The target is a YD repeat protein from Chryseobacterium, or possibly one domain of it, and the binder is an antibody Fv. Every structure and binding effect here is computed, and none has been measured.

Target: MNQNIADQYNLTFEDRVHEWKGFRKTVSKIVITNNQYLTTFLNSWNCAEQINASLLPDINDALSNPDEEIDSDAATVDIIMHKNEVDFYDDAKGYVSSIPLQDFKEIVKAWRNFLKTVPESESKIRRIFSDFF

Starting design: VH: EVQLVESGGGLVQPGGSLRLSCAASGFTLSGYWIHWVRQAPGKGLEWVASILAAKGDTYYADSVKGRFTISADTSKNTAYLQMNSLRAEDTAVYYCARWEFLFGKWYSYWGQGTLVTVSS VL: DIQMTQSPSSLSASVGDRVTITCRASQSDSKNLAWYQQKPGKAPKLLIYSATTLQSGVPSRFSGSRSGTDFTLTISSLQPEDFATYYCQQSRFTRATFGQGTKVEIK

In silico complex, binder last:
Amino acid sequence: MNQNIADQYNLTFEDRVHEWKGFRKTVSKIVITNNQYLTTFLNSWNCAEQINASLLPDINDALSNPDEEIDSDAATVDIIMHKNEVDFYDDAKGYVSSIPLQDFKEIVKAWRNFLKTVPESESKIRRIFSDFF
Amino acid sequence: EVQLVESGGGLVQPGGSLRLSCAASGFTLSGYWIHWVRQAPGKGLEWVASILAAKGDTYYADSVKGRFTISADTSKNTAYLQMNSLRAEDTAVYYCARWEFLFGKWYSYWGQGTLVTVSS
Amino acid sequence: DIQMTQSPSSLSASVGDRVTITCRASQSDSKNLAWYQQKPGKAPKLLIYSATTLQSGVPSRFSGSRSGTDFTLTISSLQPEDFATYYCQQSRFTRATFGQGTKVEIK
Repeated sequence: MNQNIADQYNLTFEDRVHEWKGFRKTVSKIVITNNQYLTTFLNSWNCAEQINASLLPDINDALSNPDEEIDSDAATVDIIMHKNEVDFYDDAKGYVSSIPLQDFKEIVKAWRNFLKTVPESESKIRRIFSDFF
Repeated sequence: EVQLVESGGGLVQPGGSLRLSCAASGFTLSGYWIHWVRQAPGKGLEWVASILAAKGDTYYADSVKGRFTISADTSKNTAYLQMNSLRAEDTAVYYCARWEFLFGKWYSYWGQGTLVTVSS
Repeated sequence: DIQMTQSPSSLSASVGDRVTITCRASQSDSKNLAWYQQKPGKAPKLLIYSATTLQSGVPSRFSGSRSGTDFTLTISSLQPEDFATYYCQQSRFTRATFGQGTKVEIK
């Protein structure tokens, strides 16, 4: 379950190169989706080690206990996982959307895998998502 | 300005029914968890029920499950607590409150409360 | 569900005294706690959230602290307007649990 997820959420993983005259080239890793709250959440989780240590265990706990609520202190307090969904909250509007928790798990795993990759030398490289599922 | 205003409290006999209303203004109610919290005379605070109207999720304390129903009418920006099979121990001031998930799950705004008395 | 043990149930103190109220949570994984002040005939008023963060407009004589599952509300110099009942609160998701309350009486 990978290309269907990538298509459904319009997943794009990018290595963005930042070049300034007289400074070292730097690279940042970015995820883009068709859900702005999912996009913002994932980009705030930009360390594969932290995803492995905190976010993925919380997702697995939520999948194992669908009648319990799991808030993720390590994920910031912008989401609630319960009843096999993840709910997104906006500071000004409150609850805004949900996605299936199993989809969220697959997306987070793919993002974690992309975070582990060595950036290509050119800034316009986009990776096909089948490499990361 | 965020406000919550309860109404519908009164005197009712045991086994009777009563419906409370919580009218919200200054925010769109359906996007926030709305709770009912009650306080028996001379006693502490007790959570009763919760709703997120936009998603249709509800939760109830064990003491009221099966007897009370929380609901909302988003067109009126109002939450409701339908209380059936009332008992003497349900006598309390009933508050509605907006519950905040961020930074520790706390109540940001409270109504003034409405008194429910269950007595023969 | 979280069980909250709040102490003392009541206390009397003089204006200017340091007052300490304690809540103990039944579970060590509960990090956040809110404190409320309630005056007779009024709704509760939030004082502190996230165990230590003062709500806007709350006097600086109020402070909160945490050590493991023990949470403390401190009033550094009690004022006459601080006569009230105080409650701590935590939640498992939306299922809030309140302490039993502490009635503070001014001597």

Residues are numbered sequentially along each chain, not by an antibody scheme. The Fv sits on an acidic patch of strands and loops. CDR-H1 and CDR-H2 gather around target Tyr89 and Tyr95, CDR-H3 reaches target Ile80 and Asp71, and CDR-L3 meets target Glu69 and His82. Each trial makes one substitution in the working design, which at first is the starting design.

VH Leu52, in CDR-H2, packs against target Tyr95. Suppose L52Q were present. Would the Fv become a poorer binder?

Prediction: Yes, a poorer one. The variant has no reliable modelled pose. A polar amide probably suits the aromatic ring less well than leucine's hydrocarbon does.

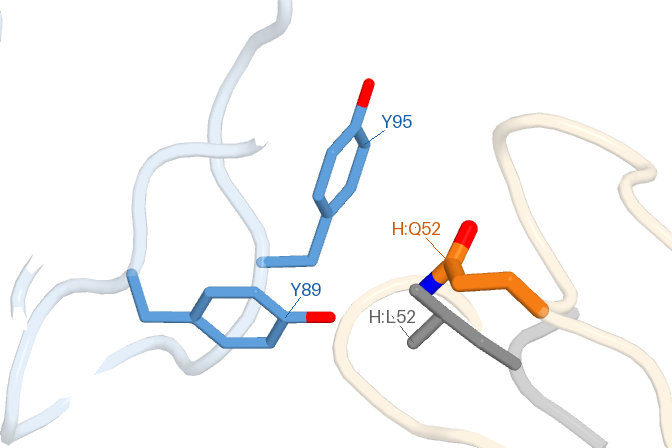
VH L52Q near target Tyr89 and Tyr95, with the old side chain gray, the new one orange and target residues blue. Dashes in these pictures mark polar contacts in a single prediction; the discussion ignores those that don't recur across predictions.

Assuming VH L52F were built, putting a ring in place of the leucine against target Tyr95, would it beat the working design?

Prediction: Probably not; it would fall short. Its placement on the target is uncertain. Phenylalanine is hydrophobic too, so the trouble may be its bulk or flat shape.

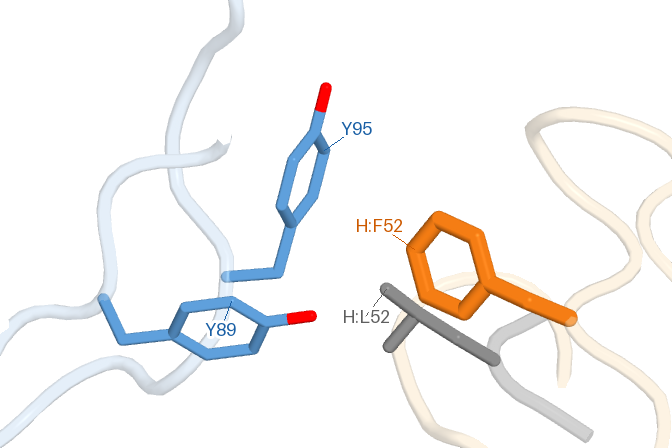
VH L52F near target Tyr89 and Tyr95.

VH Trp106, in CDR-H3, makes no consistent contact with the target. Can you say whether W106Y raises binding?

Prediction: It doesn't; binding is about flat. Tyrosine also stays clear of the target, which likely explains the indifference. Trp106 remains.

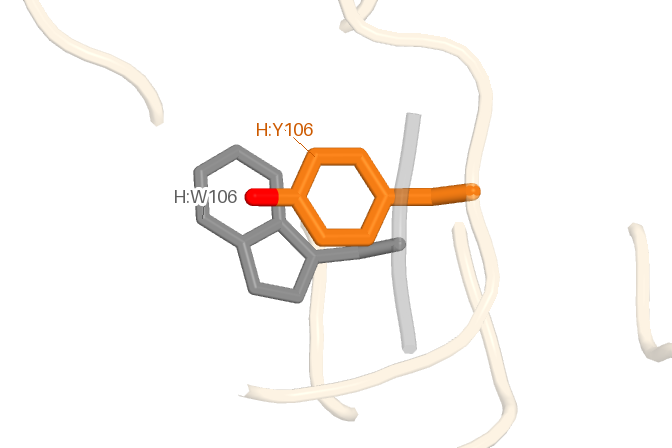
VH W106Y, with no target residue close enough to draw.

VH Lys55, in CDR-H2, forms salt bridges with target Glu85 and Asp87 and lies against Asp87 and Tyr95. Is complex formation favored or disfavored by K55G?

Prediction: Disfavored. No dependable pose emerges. Glycine offers neither a charge for the acids nor a side chain for packing, and it may also loosen the loop.

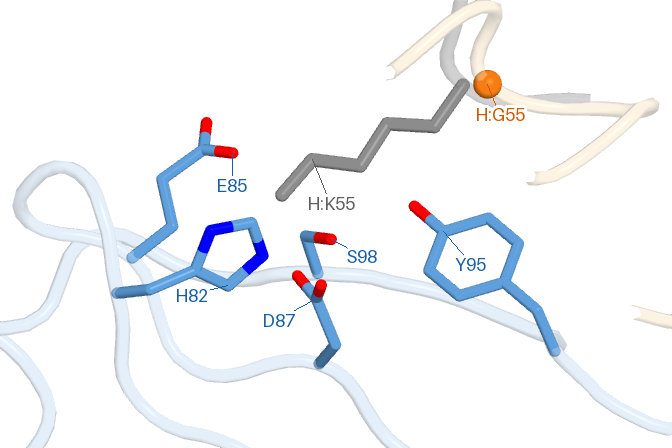
VH K55G, laid onto the earlier design's pose, with target Glu85, Asp87 and Tyr95.

Say we engineered L52T into VH, replacing the leucine that rests on target Tyr95. Gain, loss, or no real change in binding?

Prediction: Loss. The model cannot place this variant with confidence. Threonine is shorter and partly polar, so it probably covers the ring poorly.

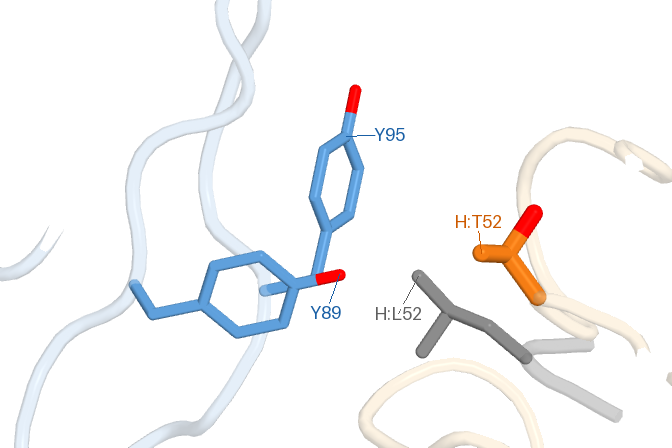
VH L52T near target Tyr89 and Tyr95.

Suppose VH K55T replaced the lysine that pairs with target Glu85 and Asp87. Would binding suffer?

Prediction: Yes, it would. The pose is unresolved. Threonine can form hydrogen bonds, but it presumably lacks the reach and charge to engage both carboxylates.

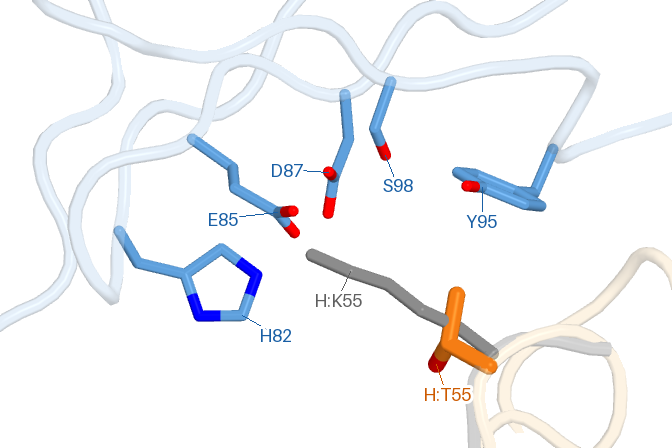
VH K55T, laid onto the earlier design's pose, with target Glu85, Asp87 and Tyr95.

VL Thr94, in CDR-L3, has no lasting hold on the target. If the T94R variant were built, would it outdo the working design?

Prediction: Probably not; they would be about even. Arg94 forms salt bridges with target Glu69 and Asp87, a hydrogen bond to Tyr89, and packing and a backbone hydrogen bond with Glu69. Meanwhile, VL Phe93 gains target Asp67 but loses Ile80. That loss, or the cost of immobilizing a long side chain, may offset the new bonds. Thr94 stays.

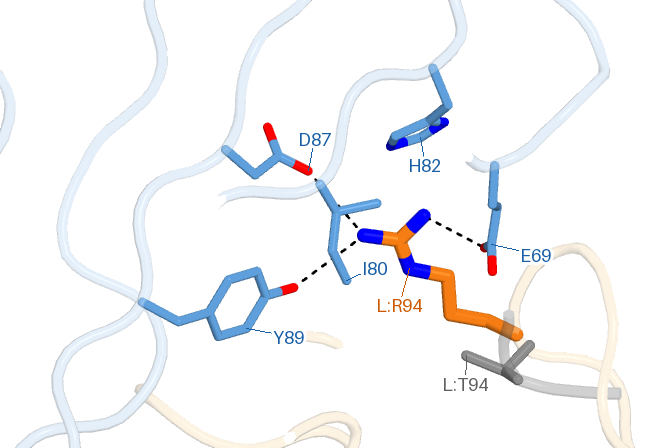
VL T94R with target Glu69, Asp87 and Tyr89.

VH K55E reverses the charge of the lysine bridging target Glu85 and Asp87. Does it raise binding?

Prediction: It doesn't; it lowers it. There is no trustworthy pose, and repulsion between carboxylates is plausible. Since glycine and threonine also fall behind, losing the long, positive side chain is the likely common cause.

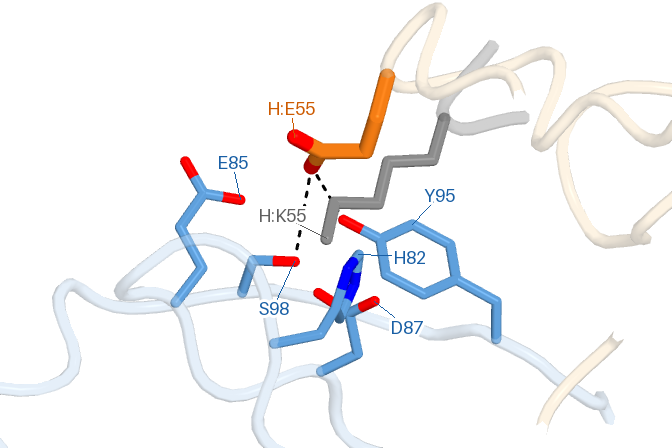
VH K55E with target Glu85, Asp87 and Tyr95.

VH Gly31, in CDR-H1, shares a backbone-to-backbone hydrogen bond with target Tyr95. Does G31N favor or disfavor the complex?

Prediction: It favors it, and G31N joins the working design. The backbone bond persists, and VH Trp99 now packs against target Ile80. Asparagine is less flexible than glycine and may steady the loop, though its own contacts do not explain the gain.

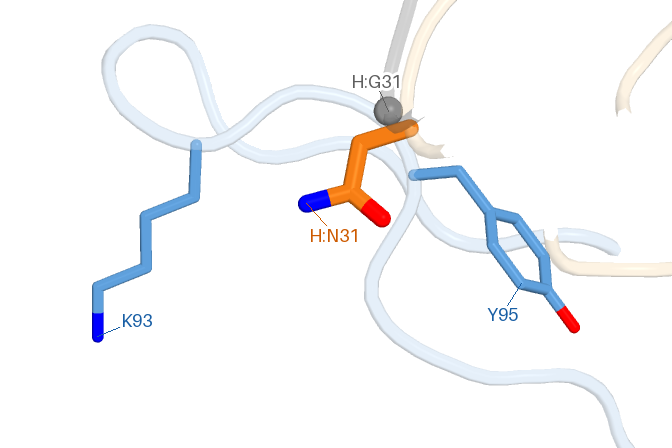
VH G31N with target Lys93 and Tyr95.

Say we put N31D into VH, where Asn31 holds that backbone bond to target Tyr95. Gain, loss, or no real change?

Prediction: Loss, so Asn31 stays. The variant finds no convincing pose. Aspartate is nearly the same size as asparagine, which suggests that negative charge is unwelcome on this acidic surface, despite nearby target Lys93.

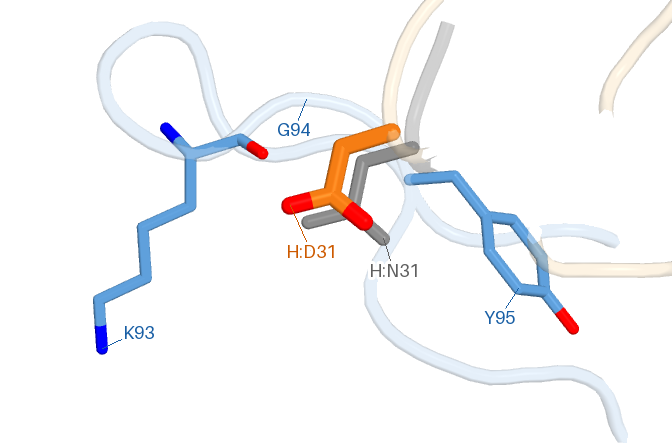
VH N31D with target Lys93, Gly94 and Tyr95.

In the working design, VL Arg92 of CDR-L3 forms a salt bridge with target Glu68. Suppose R92G were present. Would the Fv bind more weakly?

Prediction: No, about as well as before. Gly92 only grazes target Glu69, and the salt bridge is gone. That pairing may be too exposed to water to contribute much. Arg92 is retained.

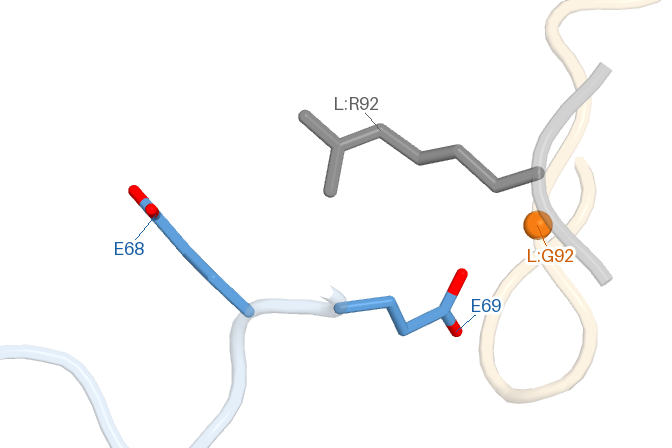
VL R92G with target Glu68 and Glu69.

VL Asn32, in CDR-L1, makes no regular contact with the target. Assuming N32R were built, would it bind better than the working design?

Prediction: Most likely, yes, and N32R is carried forward. Arg32 forms a salt bridge with target Asp71, and the pose shifts. VH Leu102 picks up target Asp78 and Tyr89, and VH Phe103 meets Thr76. VH Trp33 and Phe101 lose their packing on target Tyr89, as does VH Trp99 on Ile80. The new charge pair is a plausible cause, though the rearrangement could contribute.

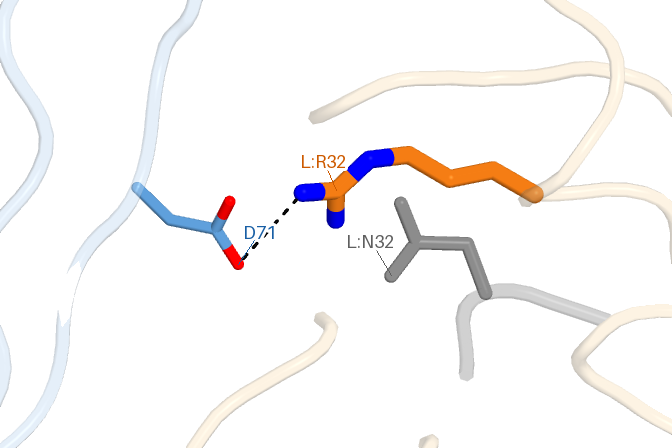
VL N32R with target Asp71.

VL Thr94 now makes a hydrogen bond to target Glu69. Can you say whether T94S strengthens binding?

Prediction: It does, and T94S enters the working design. Ser94 keeps that bond and adds a backbone hydrogen bond to the same glutamate. The pose shifts again, restoring the packing lost in the previous trial and giving up the packing gained there. Dropping the methyl group may let the loop settle closer while keeping a hydroxyl for Glu69.

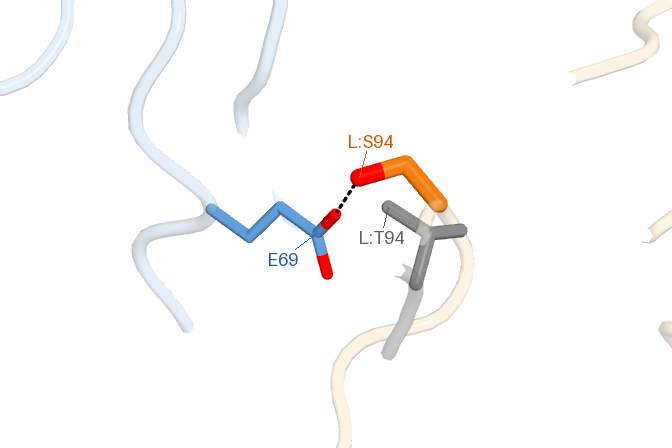
VL T94S with target Glu69.

VH Leu52 still lies against target Tyr95. Is complex formation favored or disfavored by L52V?

Prediction: Strongly disfavored, so leucine stays. Val52 scarcely reaches the ring, and VL Arg32 loses a hydrogen bond to the backbone of target Glu69. Valine is nonpolar but apparently too short. Taken with glutamine, phenylalanine and threonine, this suggests that the site needs leucine's length and shape as well as its hydrophobicity.

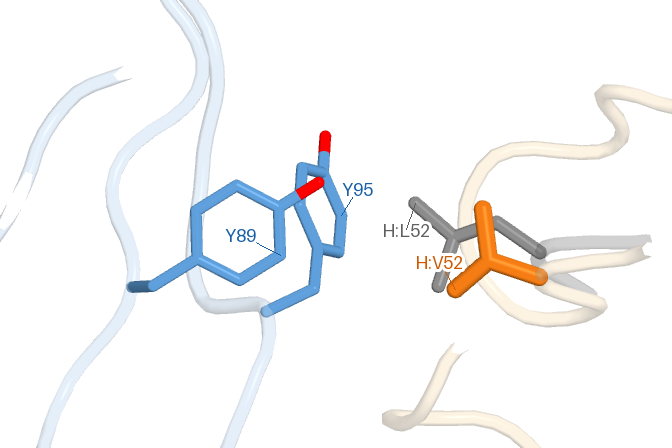
VH L52V near target Tyr89 and Tyr95.

The best design overall carries VH G31N, VL N32R and VL T94S. It is predicted to bind far better than the starting design, with moderate confidence in the modelled interface.

Final design: VH: EVQLVESGGGLVQPGGSLRLSCAASGFTLSNYWIHWVRQAPGKGLEWVASILAAKGDTYYADSVKGRFTISADTSKNTAYLQMNSLRAEDTAVYYCARWEFLFGKWYSYWGQGTLVTVSS VL: DIQMTQSPSSLSASVGDRVTITCRASQSDSKRLAWYQQKPGKAPKLLIYSATTLQSGVPSRFSGSRSGTDFTLTISSLQPEDFATYYCQQSRFSRATFGQGTKVEIK

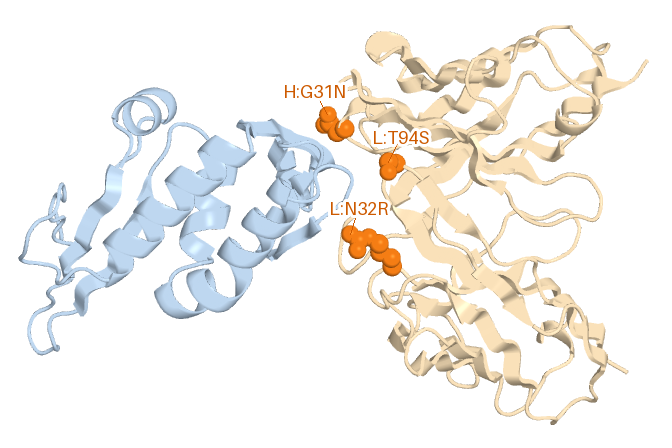
The whole final complex, with the target pale blue, the binder pale orange and side chains that differ from the start shown as orange spheres.

On this target, the predictions favor well-placed positive charge and closely fitted packing. They favor leucine at VH 52 against target Tyr95, lysine at VH 55 for target Glu85 and Asp87, and arginine at VL 32 for target Asp71. Neutral asparagine suits VH 31, beside the target's Lys93 to Tyr95 stretch, and a small hydroxyl suits VL 94, at target Glu69. Aromatic contacts also line the modelled interface, though no trial tests them: VH Trp33 and Phe101 on target Tyr89, and VH Trp99 and VL Phe93 on target Ile80.

The predictions argue against acids at VH 31 or 55, short neutral residues at VH 55, and shorter, bulkier or polar replacements at VH 52. Salt bridges do not all count equally, since adding them at VL 94 or removing one at VL 92 leaves predicted binding about the same.